# Mutating a minibinder against a RelE/ParE family toxin

A loop proline sits among aromatic residues on the target, a type II toxin-antitoxin system RelE/ParE family toxin from Alphaproteobacteria. A helical minibinder of 77 residues is modelled against this patch.

Target sequence: MSRAVLAPIAERDLLQIVRWIAQDNPAVAMAFRDALNDIATSIGNHPEIGVVKSCLASPSTRFLTIKGFPYVVVYTTDKTPPLIVRVIHGARDFPEVLRDL

Starting binder: SNLSKEEIKKIADKITDILFIEKQEDQDEAHENGESEEVFEKIKQKYLKILDILAKFLEKNGVSSKGAKGMMMFIEN

This is the structural model for those sequences.
């Protein structure tokens, strides 16, 4: 069984989002963490499940929305297992946030 | 009475969150139903139009439209 790995920056993204949600709803914050864990497993088993957005990142980078949440998982298939490089709010400035990738 | 810029921003942030989730739901439903590319394009244009209206409203009220425009960029590309 395969699971995508979170980069250190993506782990920080996750912690910040969980803390943000938990301020208002700890149960929803737990559901978010669970949803991300499930997505990491899905990406590990099916690395091509996310979509390529060539205007935002290289073809090896894929984007997968988290169902029920306004967040996007950004991951690369250049590595085995795949590497989750960021977890970003869908309203963020993607060119700015992704510049250092 | 008029809402403060901070209150307008909070409401706009909630609207953009809802729009993001609803767009994903519409796309998932269209995929499950085996809809044509024309339907997917209509879904895309629906949310781009709503976000453009929101962005213009925010700018008229002196509130940042960066969030709405960021989501439009994600949807367009």
């Amino acid at each position: 069984m395969s699971r995508a790995v979170l980069a250190p920056i993506a782990e920080r993204d996750l912690l910040q989002i969980v803390r943000w949600i938990a301020q208002d709803n700890p149960a929803v914050a737990m559901a978010f963490r669970d949803a991300l864990n499930d997505i990491a497993t899905s990406i590990g088993n099916h690395p091509e499940i996310g979509v390529v957005k060539s205007c935002l990142a290289s073809p090896s980078t894929r984007f997968l929305t988290i169902k029920g949440f306004p967040y996007v998982v950004v991951y690369t298939t250049d590595k085995t297992p795949p590497l989750i490089v960021r977890v970003i709010h869908g309203a963020r400035d993607f060119p700015e946030v992704l510049r250092d990738l | 009475s008029n809402l403060s810029k901070e209150e307008i921003k909070k409401i706009a942030d909630k609207i953009t969150d809802i729009l993001f989730i609803e767009k994903q739901e519409d796309q998932d439903e269209a995929h499950e139903n085996g809809e044509s590319e024309e339907v997917f394009e209509k879904i895309k244009q629906k949310y781009l139009k709503i976000l453009d209206i929101l962005a213009k409203f925010l700018e008229k009220n002196g509130v940042s439209s960066k969030g709405a425009k960021g989501m439009m960029m994600f949807i367009e590309n």

All structures and outcomes here come from computation, with no assay behind them. Mutations are always in the binder, and each mutant is built on and compared with the baseline, the best design so far.

## D17L/D28E

Is binding to the target enhanced by D17L/D28E? No, predicted binding is greatly diminished. Binder Asp17 rests against target Pro70 and hydrogen-bonds to His89, while binder Asp28 only grazes target Lys67. The mutant cannot be placed reliably. Leucine cannot form that hydrogen bond, a plausible cause, though the mutations are not separated.

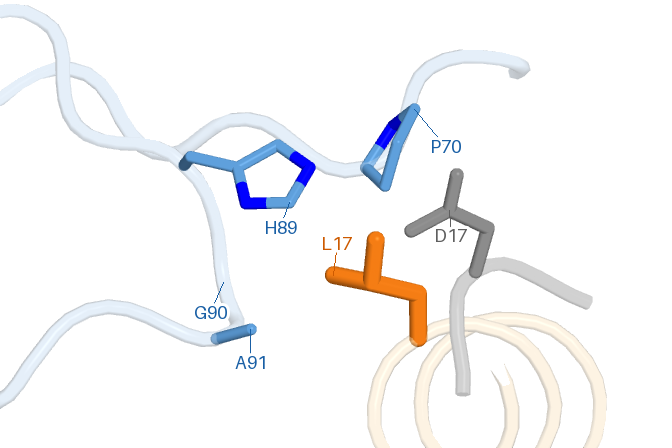
D17L near target Pro70 and His89, with the old side chain gray, the new one orange and target residues blue. Each close-up shows one of several predicted models, with close polar atoms joined by dashes; the text goes by what most predictions agree on, which may be fewer bonds.

## D17A/M73R/F74L

Does D17A/M73R/F74L improve binding, or is it a liability? It's a severe predicted liability, leaving no dependable pose. Alanine cannot bond to target His89, and arginine brings charge where methionine meets the target's nonpolar Leu56 and Pro95. Leucine replaces a ring touching target Lys53, Phe63, Thr65, Val72 and Phe94. Any of these could contribute.

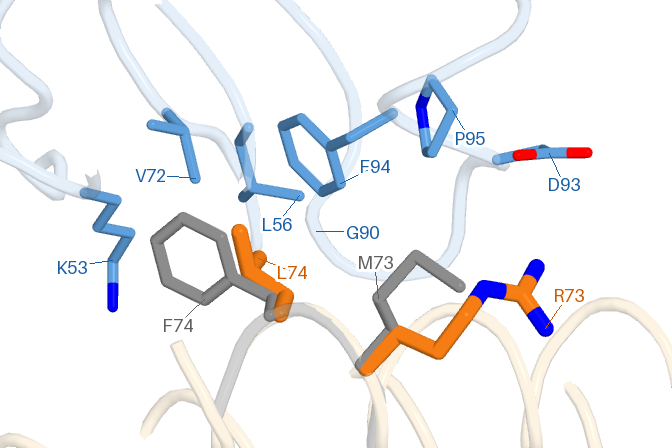
F74L and M73R laid onto the baseline pose, near target Leu56, Val72, Phe94 and Pro95.

## K23W/G67S

Would you expect K23W/G67S to destabilise the complex? No, it is likely stabilised, and this mutant becomes the baseline. Trp23 brushes target Thr65, where lysine had no steady contact, and Ser67 skims target Alanine 91 as glycine did. The benefit may be indirect: binder Ile21 gains target Pro70, and binder Gln24 gains hydrogen bonds to the backbone of target Gly68 and Phe69.

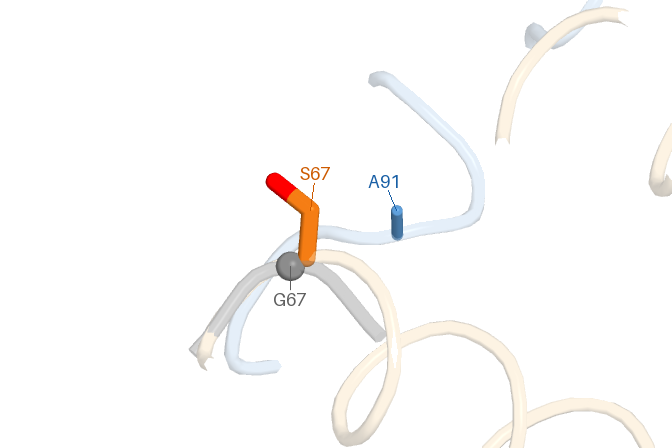
G67S beside target Ala91.

## D17P/F74Y

Would the binder bind better or worse after D17P/F74Y? Far worse, the prediction says. Tyr74 keeps phenylalanine's contacts. Pro17 touches target Pro70 and His89 but lacks aspartate's hydrogen bond. Proline may also strain the binder's first helix, though a cost from tyrosine's hydroxyl cannot be excluded.

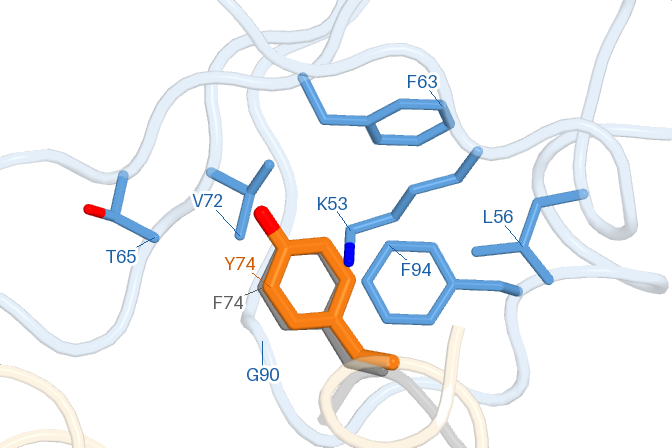
F74Y among target Lys53, Phe63, Val72 and Phe94.

## I21V/G70N/M73I

Is binding enhanced by I21V/G70N/M73I? Yes, predicted binding is enhanced, and all three mutations carry forward. Val21 retains isoleucine's contacts with target Gly68, Phe69 and Pro70. Where glycine made only glancing contact, Asn70 lies against target Ala91, Arg92 and Asp93 and hydrogen-bonds to the Ala91 backbone. That may outweigh the packing Ile73 gives up on target Leu56 and Pro95.

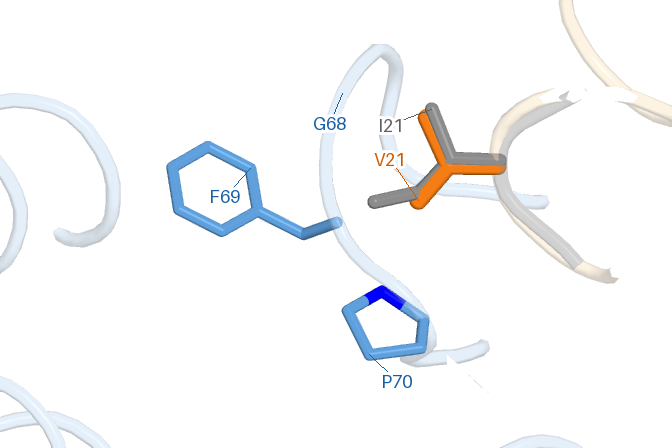
I21V against target Gly68, Phe69 and Pro70.

## Q24E/F74Y/N77Q

Does Q24E/F74Y/N77Q improve binding, or is it a liability? It's a predicted liability. Binder Gln24 bonds to the backbone of target Ile66, Gly68 and Phe69; glutamate, lacking the amide donor, bonds only to that of Lys67. Tyr74 trades target Thr65 for Leu56. Gln77 adds a hydrogen bond to the target's Cys55 backbone, apparently too little to compensate.

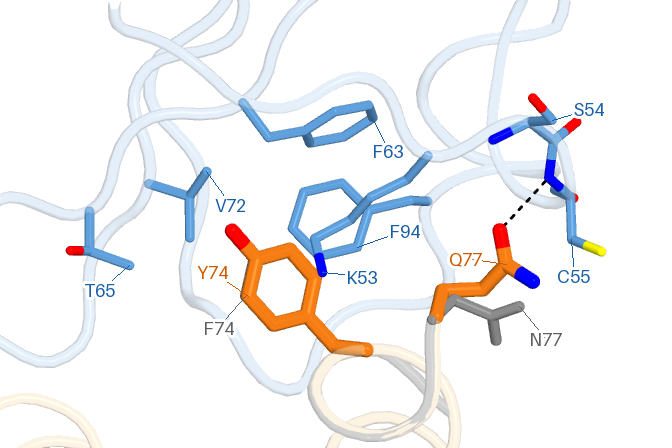
F74Y and N77Q near target Lys53, Cys55, Phe63 and Phe94.

## K66Q/F74M/N77Q

Would you expect K66Q/F74M/N77Q to destabilise the complex? Yes, it is likely destabilised by a wide margin. Met74 keeps target Lys53, Val72 and Phe94 but loses Phe63 and Thr65, suggesting a flexible chain replaces the ring poorly. Position 77 also shifts from target Cys55 to Lys53, and Gln66 loses lysine's faint contact with target Asp93.

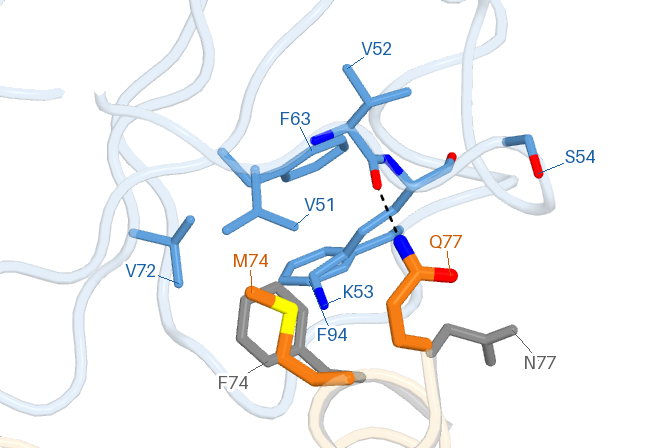
F74M and N77Q near target Lys53, Phe63, Val72 and Phe94.

## D17S/Q24D

Would the binder bind better or worse after D17S/Q24D? Better, by prediction, making this the baseline. Ser17 preserves the contact with target Pro70 and the hydrogen bond to His89. Asp24 exchanges glutamine's backbone bonds for a bond to target Thr65, and binder Asp28 gains a salt bridge to target Lys67. Shorter polar side chains may let the helix settle more favorably.

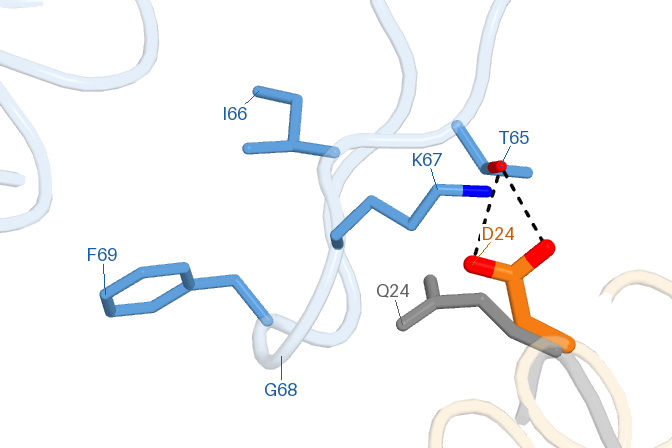
Q24D beside target Thr65, Lys67 and Gly68.

## N70G/I73M

Is binding enhanced by N70G/I73M? No, it is diminished in the model. Met73 recovers its packing on target Leu56 and Pro95, but Gly70 surrenders asparagine's packing and its bond to the target's Ala91 backbone. The hold on that loop appears to matter more.

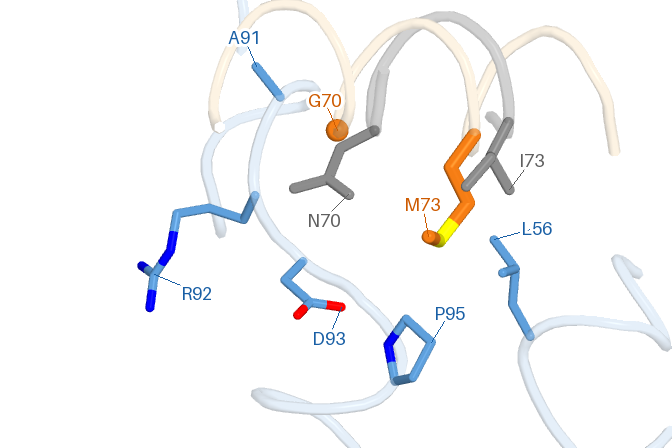
N70G and I73M near target Leu56, Ala91, Arg92 and Pro95.

## F20W/F74L/N77D

Does F20W/F74L/N77D improve binding, or is it a liability? It's a major predicted liability, with no trustworthy placement. Baseline Phe20 fits against target Thr65, Pro70, Val72 and Gly90. Tryptophan may crowd that space, while leucine may underfill the neighbouring one. Asp77 also adds charge where asparagine touches target Cys55.

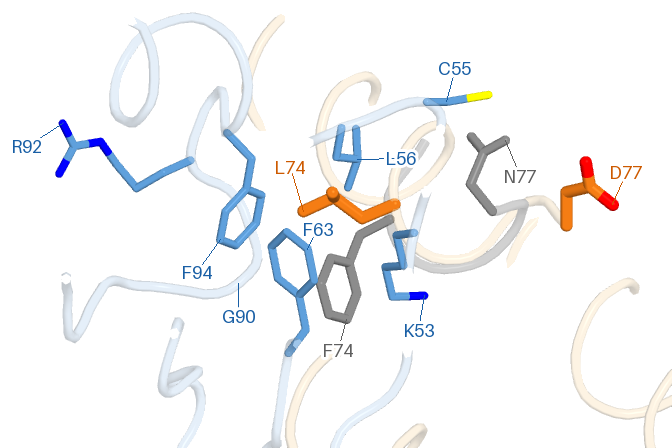
F74L and N77D laid onto the baseline pose, near target Lys53, Cys55 and Phe94.

## V21L/N77F

Would you expect V21L/N77F to destabilise the complex? Yes, it is likely destabilised. Leu21 still meets target Gly68, Phe69 and Pro70, and Phe77 still meets target Cys55. The unchanged contacts do not explain the decline.

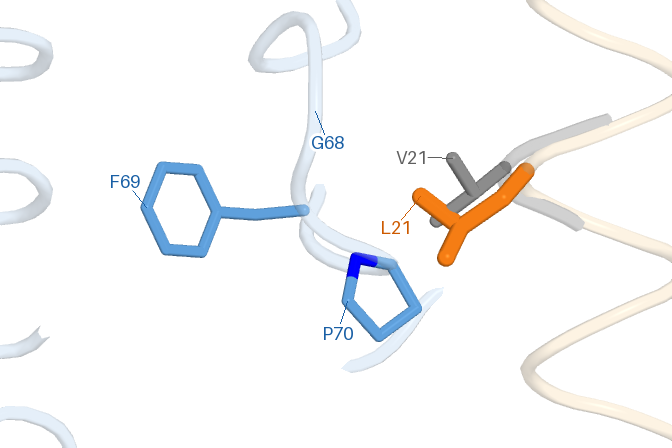
V21L against target Gly68, Phe69 and Pro70.

## F20H/V21P

Would the binder bind better or worse after F20H/V21P? Much worse, as modelled, and its position becomes uncertain. Both original residues press on target Pro70. Histidine is more polar than phenylalanine, and proline can distort a helix, so either might undo this nonpolar contact.

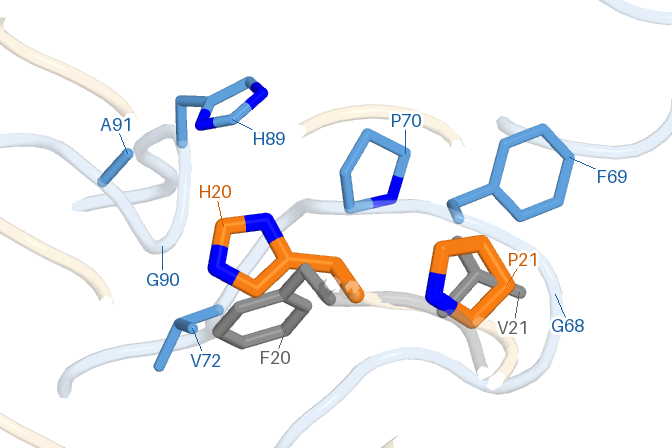
F20H and V21P laid onto the baseline pose, near target Phe69, Pro70 and Val72.

## T16Y/F74V

Is binding enhanced by T16Y/F74V? No, computed binding is diminished. Val74 reaches only target Phe94, losing Lys53, Phe63 and Val72. Tyr16 sits against target Ala91, which threonine only grazed, and binder Lys66 gains a salt bridge to target Asp93. These gains may cushion the loss of the ring.

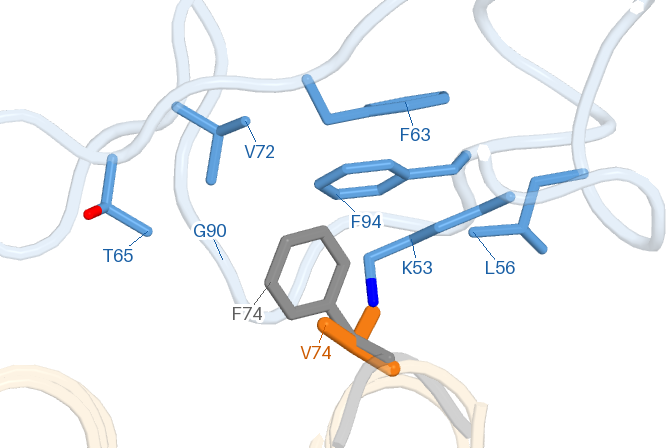
F74V among target Lys53, Phe63, Val72 and Phe94.

## D24Q/N70G/I73M

Does D24Q/N70G/I73M improve binding, or is it a liability? It's a large predicted liability. Gly70 and Met73 repeat their earlier trade. Gln24 touches target Thr65 without aspartate's hydrogen bond, and binder Asp28 loses its bridge to target Lys67. The drop exceeds that of N70G/I73M alone, suggesting aspartate suits position 24 better here.

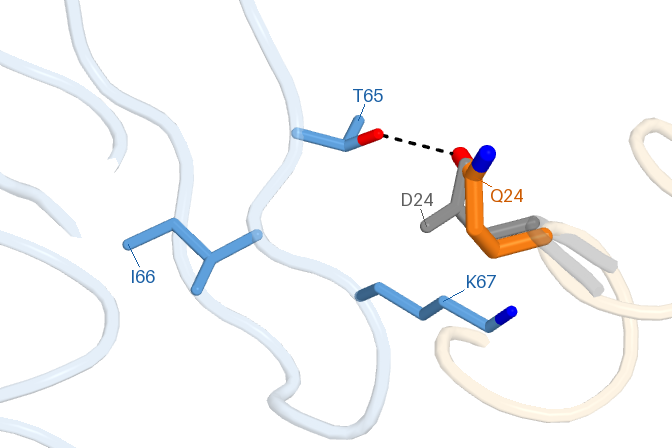
D24Q beside target Thr65, Ile66 and Lys67.

## D24E/N70Q/F74L

Would you expect D24E/N70Q/F74L to destabilise the complex? Yes, it is likely much less stable, and no reliable pose emerges. Lengthening binder Asp24 and Asn70 could misalign their hydrogen bonds to target Thr65 and Ala91. Every mutant so far containing F74L lacks a clear pose, however, so the longer side chains need not be responsible.

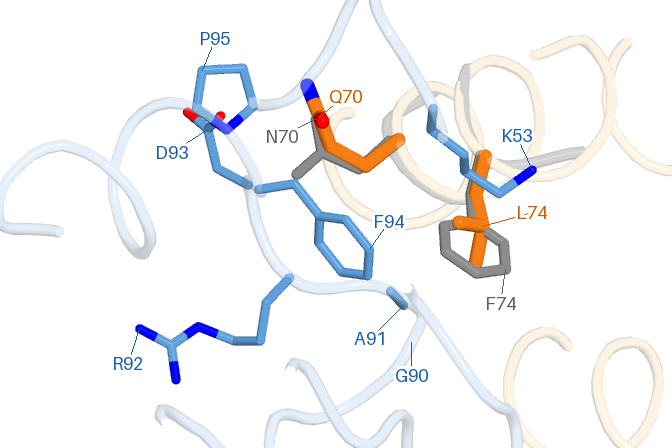
F74L and N70Q near target Lys53, Ala91, Arg92 and Phe94.

## S17M/D24S

Would the binder bind better or worse after S17M/D24S? It is expected to bind far worse. Met17 touches target Pro70 and His89 without serine's hydrogen bond. Ser24 still bonds to target Thr65 but no longer packs against it, and the bridge from binder Asp28 to target Lys67 disappears. Either mutation could account for the fall.

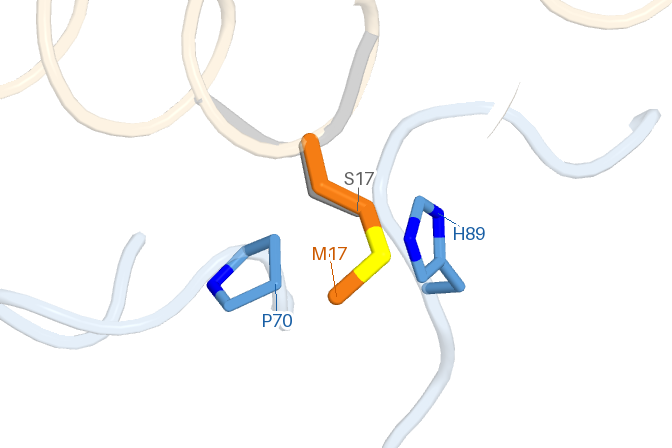
S17M beside target Pro70 and His89.

## T16A/S17K/F20T

Is binding enhanced by T16A/S17K/F20T? No, predicted binding is sharply diminished, with no convincing pose. Baseline Thr16 hardly reaches target Ala91, so the other mutations are likelier causes. Lysine may be too long to bond with target His89, and threonine too small to cover target Pro70 and Val72 as phenylalanine does.

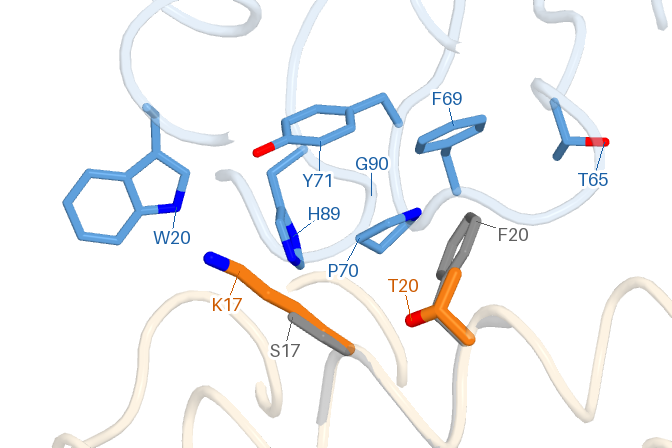
F20T and S17K laid onto the baseline pose, near target Thr65, Pro70 and His89.

## D17S/I21V/K23W/Q24D/G67S/G70N/M73I

The best design combines K23W/G67S, I21V/G70N/M73I and D17S/Q24D. It is predicted to bind far better than the starting binder, with a confidently modelled interface.

Final binder: SNLSKEEIKKIADKITSILFVEWDEDQDEAHENGESEEVFEKIKQKYLKILDILAKFLEKNGVSSKSAKNMMIFIEN

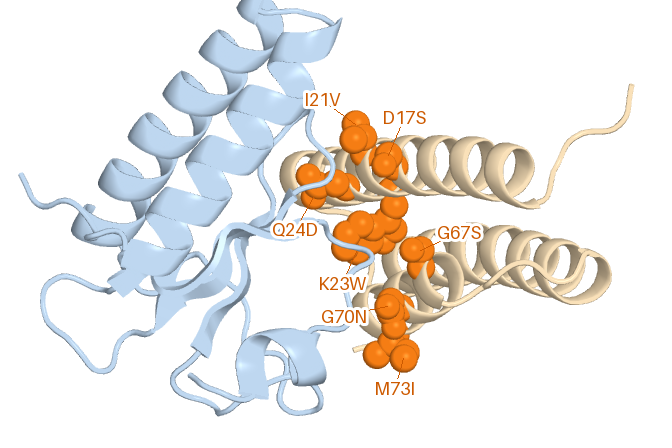
The final complex, with the target pale blue, the binder pale orange and side chains that differ from the start as orange spheres.

The predictions favor two binder phenylalanines: Phe20 against target Thr65, Pro70, Val72 and Gly90, and Phe74 against target Lys53, Phe63, Val72 and Phe94. Beside them, a compact nonpolar Val21 covers the target loop from Gly68 to Pro70.

Around this core, they favor short polar side chains. Binder Ser17 (or aspartate) bonds to target His89, binder Asp24 to target Thr65, and binder Asn70 to the target's Ala91 backbone. Binder Asp28 and Lys66 pair with target Lys67 and Glu96, respectively.

The predictions disfavor replacing either phenylalanine, putting proline in the first helix, and lengthening or removing the short hydrogen-bonding side chains. Because the mutations come in groups, these preferences for individual positions remain inferences.